The target was a NUDIX domain-containing protein from Parvibaculaceae.

Target sequence: MWARPKGQAGPNGQAGDIPRVRGLVQPLLWRVLQVGYRLKRLHAALFRPVTLGVRALVRNDEGHVLLIRHTYVPGWFMPGGGVGKDETLEAAVARELHEEAGIRALGDMNLVGAYANFLQLKSDHVLVYEVPHWEEAGPAPHLGFEIAEIGFFPPDALPEGTSPGTRLRIEEALTRRRTTVYW

Starting nanobody, numbered sequentially along the chain: EVQLVESGGRLVRTGGSLRLSCAASGFTGRPDRMGWFRQAPGKEREVVAAISVSDDDTTHASFVKGRFTISRDNAKNTVYLQMNSLKPEDTAVYYCAAKQYKKGGKFYMKLYWGQGTQVTVSS

The predicted pose of the binder on its target:
């Protein structure tokens, strides 16, 4: 749902990324576009690009952890998402906090850890940042209905449906003990 | 208990108009934002329009620009969707949604849904 490619083709990214063209005058253009897309996909499959994602660990004065539940996806997660081109990791954390939770980060952040996620042919790394200083910024500036629920939860009583990876990363951050290099 | 009750969905002809209503009850205070979503058969639910309760600031999805207008009755927790120049592509179940933030030291937000009202646009 987050960070879909421009052009708004369906999430599959297949033939939906290439506009259908009209008439016989354009069959060559369509072929050139199809070849370009196929070559790009072959390159990605052969080289398995490295991607980066971030997650924000935010706690309130009681030590409760900020979690979100998306409208379309079951489960509770720390706010976060992919890192954009020419975007620093901390900028991505700040952007995702504002977009998903209506929170403005203040001051420095602390890197808790980096965790590999290589499932499903991905070469992805997730970085968890602690955000110790923040303020409520109010509702996100757009039609922000993508998030169904936001709340602070005790780390020893996280909501049902919190993923095991999320539970472990929270525990490791709070105890400052890293048990794995994998998510 | 929070309830959102939609009304006004029916069958209309292409080019016709329709007004949907959504009555909200059971909130402690007023919601912060209300909006309309729709879900066509076989498609994902998508946002149509939203209104901020505090200042009546509105936002509309690009696919309905100029045809649909969201509004609110300040005397009641009721939001409306005026739908003009209807097309067969507007056929969907329309849902009212409301979200509310709890202020203070415990940041919290929850999104509530109505049951939906069917709009069908015939050619």
């Amino acid at each position: 749902m987050w960070a879909r490619p421009k052009g708004q083709a369906g999430p599959n990214g297949q033939a939906g990324d290439i506009p259908r063209v009209r008439g016989l005058v354009q069959p060559l253009l369509w072929r050139v576009l199809q070849v370009g897309y196929r070559l790009k996909r072959l390159h990605a499959a052969l080289f398995r690009p490295v991607t980066l994602g971030v997650r924000a660990l935010v706690r309130n004065d009681e030590g409760h952890v900020l979690l979100i539940r998306h409208t379309y996806v079951p489960g509770w997660f720390m706010p976060g998402g992919g890192v954009g081109k020419d975007e620093t990791l901390e900028a991505a954390v700040a952007r995702e906090l504002h977009e998903e939770a209506g929170i403005r980060a203040l001051g420095d952040m602390n890197l808790v850890g980096a965790y590999a996620n290589f499932l499903q042919l991905k070469s992805d790394h997730v970085l968890v940042y602690e955000v110790p200083h923040w303020e409520e910024a109010g509702p996100a500036p757009h039609l922000g209905f993508e998030i169904a629920e936001i709340g602070f939860f005790p780390p020893d009583a996280l909501p049902e449906g919190t993923s095991p990876g999320t539970r472990l990363r929270i525990e490791e951050a709070l105890t400052r003990r890293r048990t794995t290099v994998y998510w | 208990e929070v309830q959102l009750v939609e009304s006004g969905g029916r069958l209309v002809r292409t080019g016709g108009s329709l007004r949907l209503s959504c009555a909200a009850s059971g909130f402690t205070g007023r919601p912060d934002r209300m909006g309309w979503f729709r879900q066509a058969p076989g498609k994902e639910r998508e946002v149509v329009a939203a209104i901020s309760v505090s200042d009546d600031d509105t936002t509309h999805a690009s696919f309905v620009k100029g045809r649909f207008t969201i509004s609110r009755d300040n005397a009641k927790n009721t939001v409306y969707l005026q739908m003009n120049s209807l097309k067969p592509e507007d056929t969907a179940v329309y849902y009212c949604a409301a979200k509310q933030y709890k202020k203070g030291g415990k940041f919290y937000m929850k999104l509530y849904w109505g049951q939906g009202t069917q709009v069908t646009v015939s050619s």

Nothing was measured in a laboratory: every structure was predicted, and each effect was judged from the computed interface.

## Design 1: positions 99 and 107

Changing the nanobody's lysine 99 to alanine and phenylalanine 107 to leucine, both in CDR3, made the modelled interaction much weaker. Lys99 had hydrogen-bonded to the backbone of target Gly144, which an alanine side chain cannot do, and Phe107 had rested against target Glu136, Ile150 and Phe152. The new complex was too uncertain to interpret, and the starting nanobody remained the baseline.

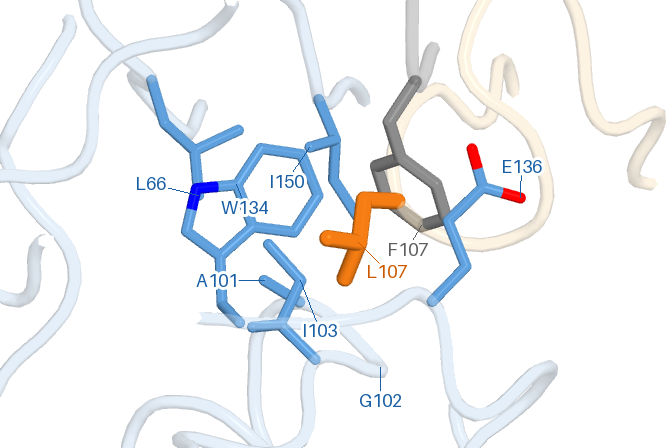
Phenylalanine 107 to leucine, overlaid on the baseline pose, with the old side chain gray, the new one orange and target residues, including Glu136 and Ile150, blue. Only one of the repeated predictions is pictured each time, with dashes for its possible hydrogen bonds; the discussion ignores those that don't recur across predictions.

## Design 2: positions 33 and 106

With arginine 33 changed to methionine in CDR1 and lysine 106 to tyrosine in CDR3, predicted affinity fell. Arg33 had lain against target Phe145 and hydrogen-bonded to the backbone of target His142, while Lys106 only grazed target Phe152. Methionine lacks arginine's polar end, but no reliable pose showed whether that mattered.

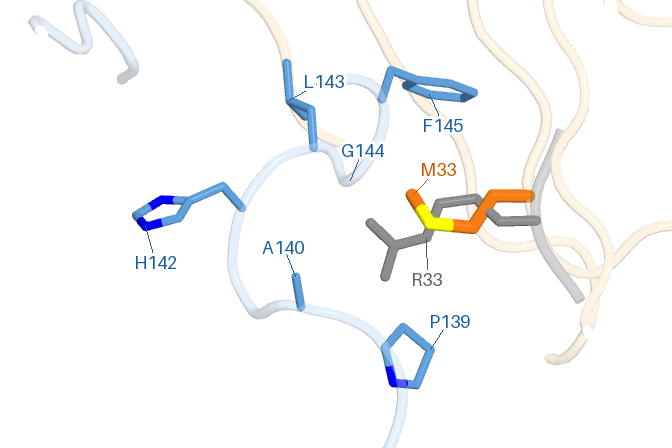
Arginine 33 to methionine, with target His142, Leu143 and Phe145.

## Design 3: positions 106 and 108

Lysine 106 to tyrosine, now paired with tyrosine 108 to alanine, gave a design predicted to bind far worse. In CDR3, Tyr108 had hydrogen-bonded to target Glu149 and touched target Ile150. Alanine removes both ring and hydroxyl, a plausible cost, although the new contacts could not be established.

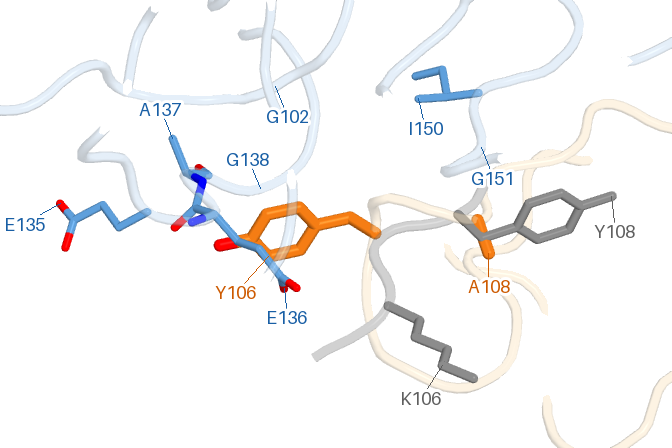
Lysine 106 to tyrosine and tyrosine 108 to alanine, overlaid on the baseline pose near target Glu136 and Ile150.

## Design 4: positions 101 and 108

Predicted affinity fell sharply when tyrosine 101 was changed to asparagine and tyrosine 108 to phenylalanine. The CDR3 residue Tyr101 had leaned on target Pro139, and aromatic rings often pair well with proline. Asparagine offers no ring, and phenylalanine lacks the hydroxyl for bonding to target Glu149. Either loss might have contributed, but the model found no dependable pose.

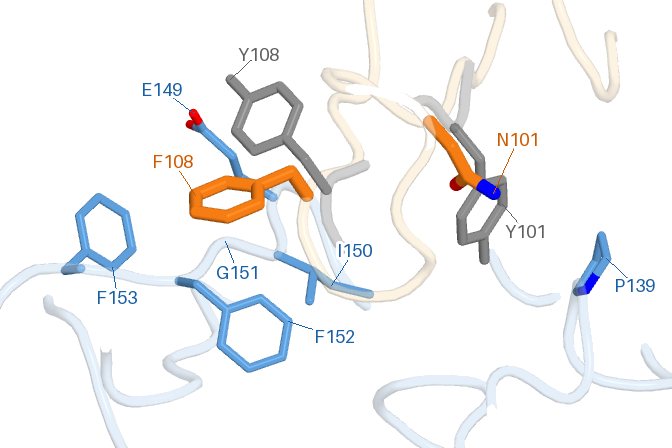
Tyrosine 101 to asparagine and tyrosine 108 to phenylalanine, overlaid on the baseline pose beside target Pro139 and Glu149.

## Design 5: positions 50 and 104

Changing alanine 50 to arginine in CDR2 and glycine 104 to arginine in CDR3 greatly weakened the modelled interaction. Ala50 had sat against target Phe145, whereas Gly104 had no consistent partner. A long, charged side chain may fit poorly beside that nonpolar ring, though the pose was too uncertain to tell.

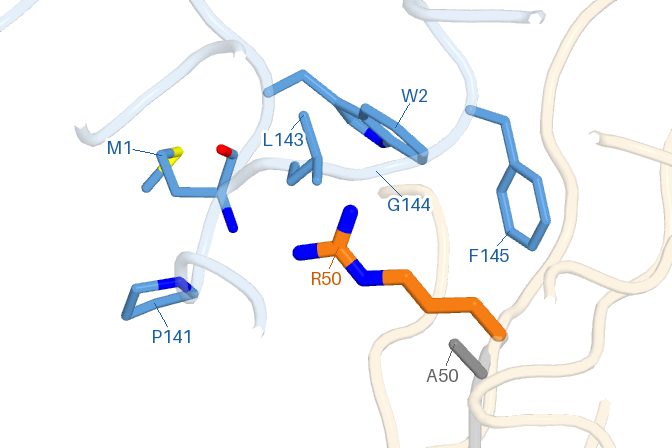
Alanine 50 to arginine, with target Trp2, Leu143 and Phe145.

## Design 6: positions 99 and 104

This design changed lysine 99 to tyrosine and glycine 104 to arginine, and was predicted to bind much worse. A rigid ring may not fit where flexible Lys99 had reached target Gly144, and replacing glycine restricts how a loop can bend. Without a trustworthy pose, both explanations remained guesses.

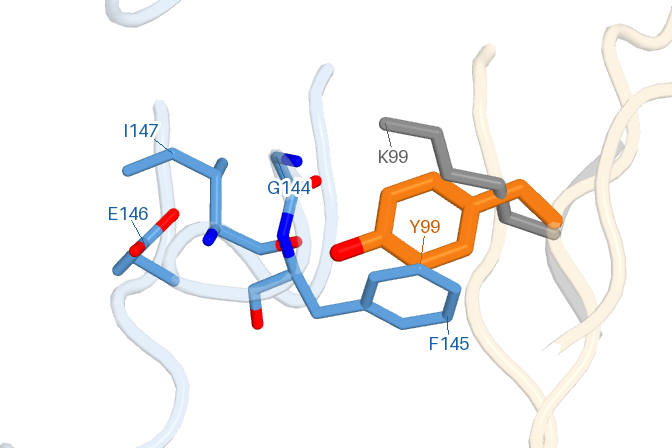
Lysine 99 to tyrosine, overlaid on the baseline pose near target Gly144 and Phe145.

## Design 7: positions 107 and 108

Phenylalanine 107 to leucine with tyrosine 108 to aspartate lowered predicted affinity steeply. Both rings had contacted target Ile150. Aspartate would also bring a negative charge near target Glu149, previously a hydrogen-bond partner, so repulsion was possible. The nanobody could not be placed with confidence.

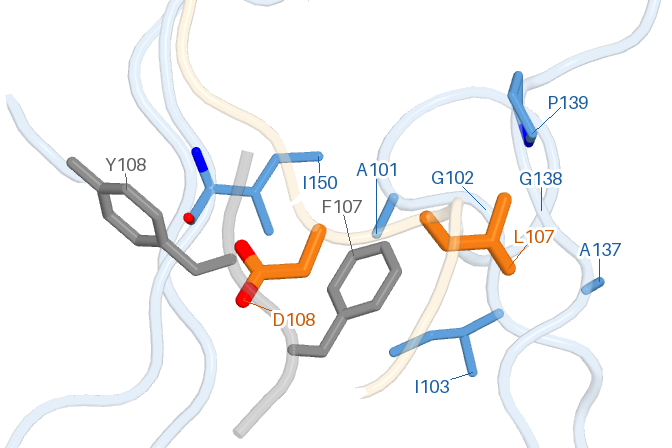
Phenylalanine 107 to leucine and tyrosine 108 to aspartate, overlaid on the baseline pose near target Ile103 and Ile150.

## Design 8: positions 35 and 101

The modelled interaction became far weaker after changing glycine 35 to aspartate in CDR1 and tyrosine 101 to aspartate. Gly35 had brushed target Phe145, and Tyr101 had met target Pro139. Neither nonpolar partner would compensate a carboxylate for losing its surrounding water, a possible reason that the uncertain structure could not confirm.

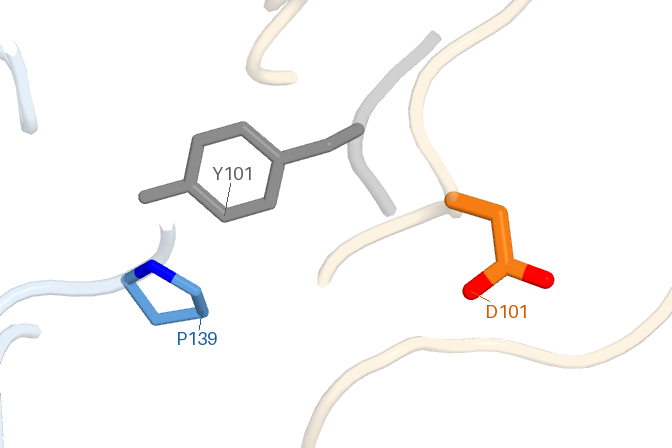
Tyrosine 101 to aspartate, overlaid on the baseline pose beside target Pro139.

## Design 9: positions 107 and 109

Combining phenylalanine 107 to leucine with methionine 109 to glycine caused a large fall in predicted affinity. In CDR3, Met109 had nestled against target Ile147 and Ile150, pairing its backbone with the latter. No reliable pose emerged, but glycine would remove that hydrophobic side chain and might loosen the pairing.

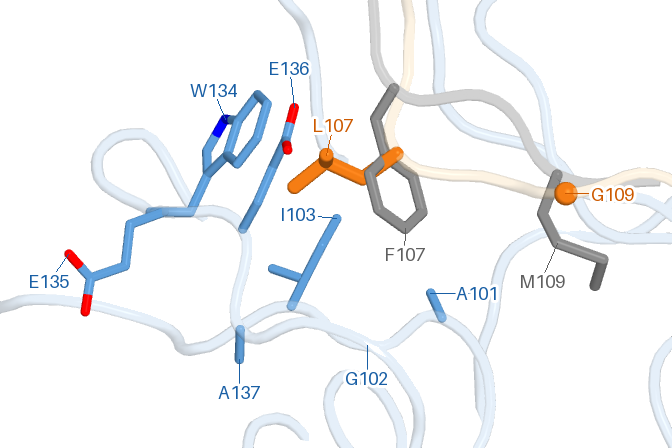
Phenylalanine 107 to leucine and methionine 109 to glycine, overlaid on the baseline pose near target Ile103 and Glu136.

## Design 10: positions 97 and 99

With alanine 97 changed to valine and lysine 99 to serine, the nanobody was predicted to bind worse. Ala97, in CDR3, had touched target Phe145. Branched valine might crowd that ring, and serine might fall short of target Gly144, but the new arrangement was unresolved.

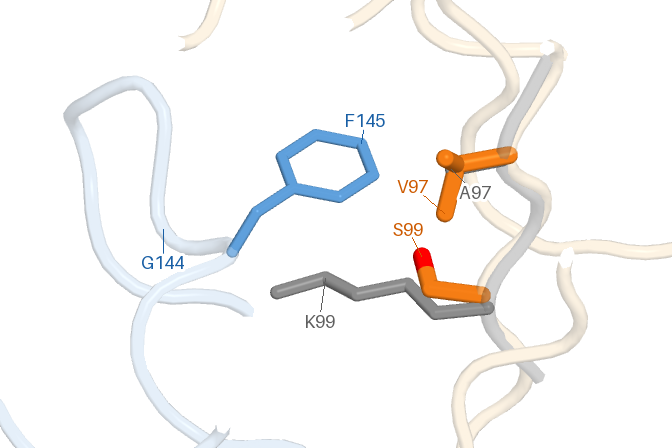
Alanine 97 to valine and lysine 99 to serine, overlaid on the baseline pose beside target Gly144 and Phe145.

## Design 11: positions 33 and 106

Arginine 33 to valine plus lysine 106 to tyrosine left the modelled interaction much weaker. Valine cannot reproduce arginine's hydrogen bond to target His142, and no convincing pose revealed a substitute. Every design containing Tyr106 had fared worse, although that change was never tested alone.

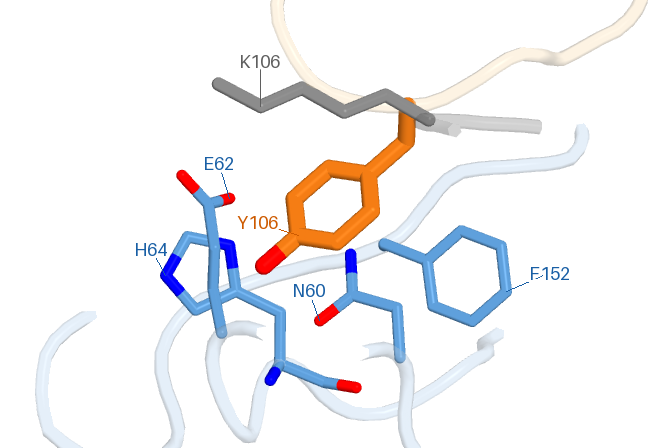
Lysine 106 to tyrosine, overlaid on the baseline pose near target Glu62, His64 and Phe152.

## Design 12: positions 107 and 110

Predicted affinity dropped heavily on changing phenylalanine 107 to asparagine and lysine 110 to methionine. Polar asparagine seemed a poor match for target Ile150 and Phe152, while methionine removed a CDR3 positive charge beside target Glu149. The resulting contacts could not be read reliably, and the starting nanobody was still the baseline.

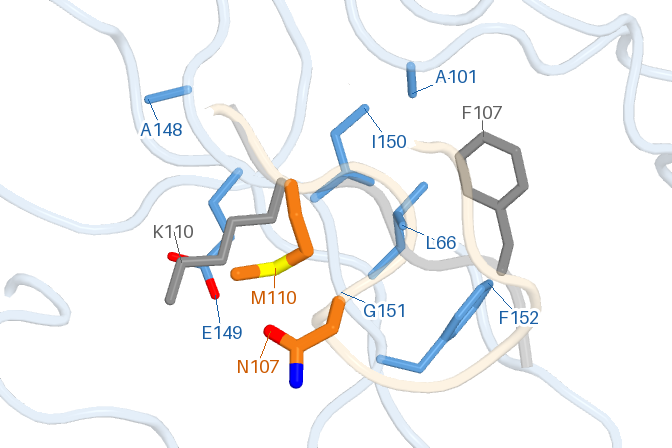
Phenylalanine 107 to asparagine and lysine 110 to methionine, overlaid on the baseline pose near target Glu149, Ile150 and Phe152.

## Design 13: positions 33 and 107

Changing arginine 33 to glutamine and phenylalanine 107 to leucine made the modelled interaction much stronger, and this design became the baseline. Gln33 met target Leu143 in place of His142 and Phe145. Leu107 only skimmed target Glu149, Ile150 and Gly151, giving up the ring's closer packing.

These local contacts hardly explained the gain, but the pose also shifted. Nanobody Tyr101 reached target Gly138, nanobody Tyr108 hydrogen-bonded to that glycine's backbone, and the backbone of nanobody Gly104 bonded to target Glu136. The benefit may have come from this reseating. Leu107 had also appeared in much weaker designs, a reminder that a pair's outcome says little about either change alone.

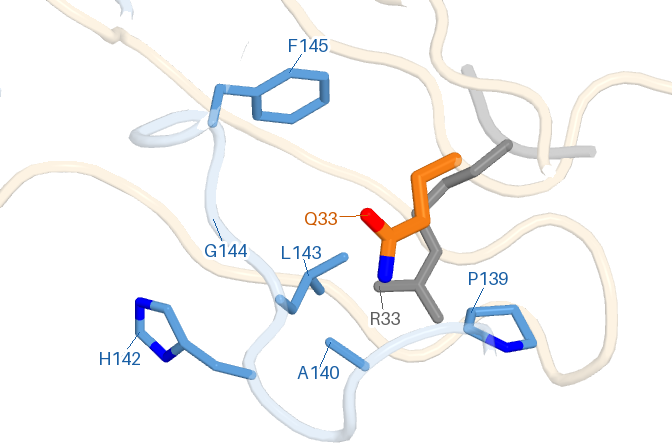
Arginine 33 to glutamine, with target His142, Leu143 and Phe145.

## Design 14: positions 32 and 97

Aspartate 32 to threonine in CDR1, together with alanine 97 to glycine, sent predicted affinity far below the new baseline. Thr32 kept aspartate's contact with target Pro139, but Gly97 scarcely reached target Phe145. The pose moved, separating nanobody Ala50 from Phe145 and nanobody Tyr108 from target Ile103, and breaking the backbone bond between nanobody Lys106 and target Phe152. Alanine's methyl group may have helped seat Phe145.

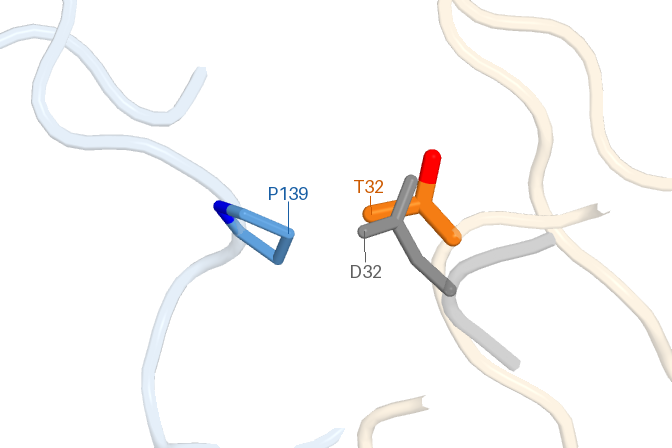
Aspartate 32 to threonine, with target Pro139.

## Design 15: positions 32 and 109

A design changing aspartate 32 to isoleucine and methionine 109 to leucine was predicted to bind far worse. Ile32 still touched target Pro139, and Leu109 held target Ile150 but lost Ile147, perhaps because leucine reaches less far. In the shifted pose, nanobody Gln33 and Leu107 gained contacts, but nanobody Gly104, Lys106 and Tyr108 lost hydrogen bonds to target Glu136, Phe152 and Gly102, respectively.

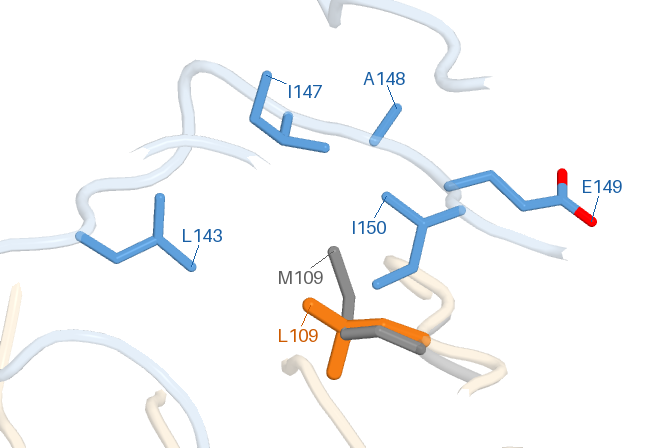
Methionine 109 to leucine, with target Ile147 and Ile150.

## Design 16: positions 101 and 108

When tyrosine 101 was changed to tryptophan and tyrosine 108 to leucine, predicted affinity rose, and both changes entered the baseline. Tyr101 had covered target Gly138 and Pro139, whereas the larger Trp101 spread across target Ala101, Gly102, Pro139, Ala140 and Ile150. Leu108 gave up tyrosine's hydrogen bonds to target Gly102 and Gly138, but kept the backbone pairing with target Ile150 and lay against Ile150 and Phe152. The changes may have cooperated, with leucine vacating space that tryptophan filled.

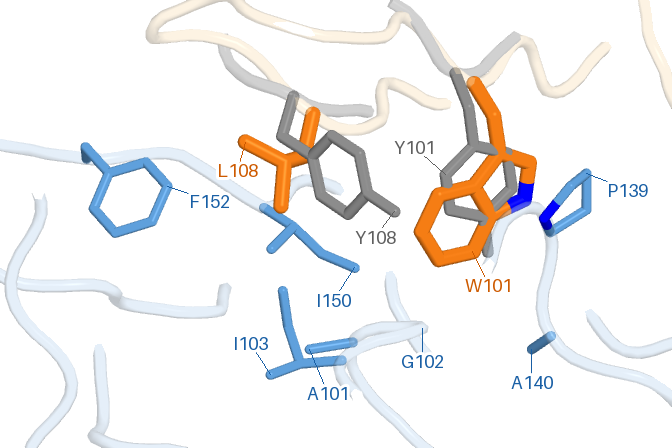
Tyrosine 101 to tryptophan and tyrosine 108 to leucine, with target Pro139, Ile150 and Phe152.

## Design 17: positions 99 and 108

Lysine 99 to asparagine and leucine 108 to isoleucine strengthened the modelled interaction, and both were carried forward. Asn99 lost lysine's bond to target Gly144 and only brushed target Phe145, while Ile108 kept leucine's partners, so neither site explained the gain. Elsewhere, nanobody Phe37 met target Tyr72, nanobody Ser52 met target Leu143, and nanobody Thr59 hydrogen-bonded to that leucine's backbone. These additions may have outweighed nanobody Leu107 losing contact with target Glu149.

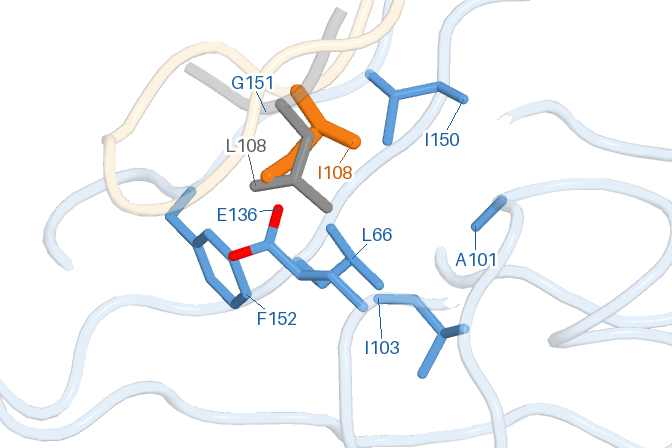
Leucine 108 to isoleucine, with target Ile150 and Phe152.

## Design 18: positions 108 and 109

Changing isoleucine 108 to arginine and methionine 109 to isoleucine cut predicted affinity sharply. Arg108 kept the earlier contacts and added a salt bridge to target Glu136, but Ile109 no longer reached target Ile147. Nanobody Thr59 also lost its bond to target Leu143, and nanobody Lys106 left target His64. The new charge pair apparently could not offset these losses.

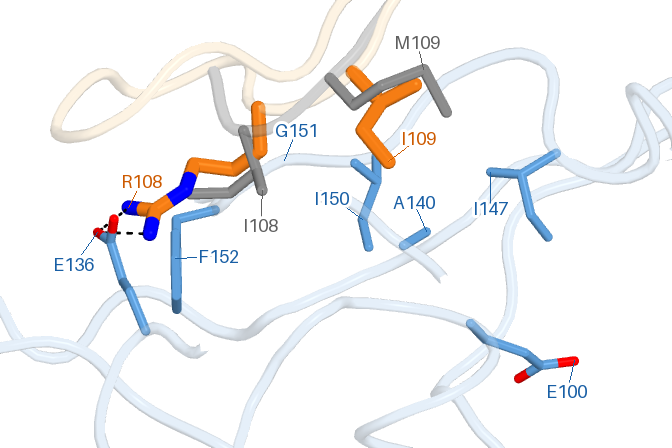
Isoleucine 108 to arginine and methionine 109 to isoleucine, with target Glu136, Ile147 and Ile150.

## What the predictions favored

Design 17 was the best overall, with a confidently modelled interface and much higher predicted affinity than the start. It carried Gln33, Asn99, Trp101, Leu107 and Ile108.

Final sequence: EVQLVESGGRLVRTGGSLRLSCAASGFTGRPDQMGWFRQAPGKEREVVAAISVSDDDTTHASFVKGRFTISRDNAKNTVYLQMNSLKPEDTAVYYCAANQWKKGGKLIMKLYWGQGTQVTVSS

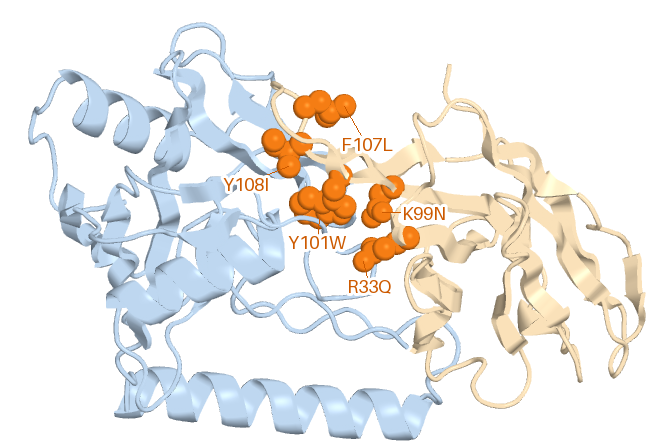
The final complex, with the target pale blue, the nanobody pale orange and side chains that differ from the start as orange spheres.

The predictions favored a CDR3 that paired backbone to backbone with a target strand, joining nanobody Lys106 to target Phe152, Ile108 and Met109 to target Ile150, and Leu111 to target Ala148. The preferred side chains were a large aromatic at 101 over target Pro139, an accompanying branched hydrophobic residue at 108, and methionine at 109 to reach target Ile147.

The target's Leu143 and Phe145 formed another anchor. Around them, the favored nanobody had small alanines at 50 and 97, hydrophobic Phe37 and Leu111, and neutral polar Gln33, Ser52 and Thr59.

Because changes came in pairs, individual preferences remained inferences. With that caution, the predictions favored avoiding new charges beside target Phe145, small polar residues at nanobody position 101, arginine at 104, tyrosine at 106, charge at 108, and shorter or branched replacements for Met109.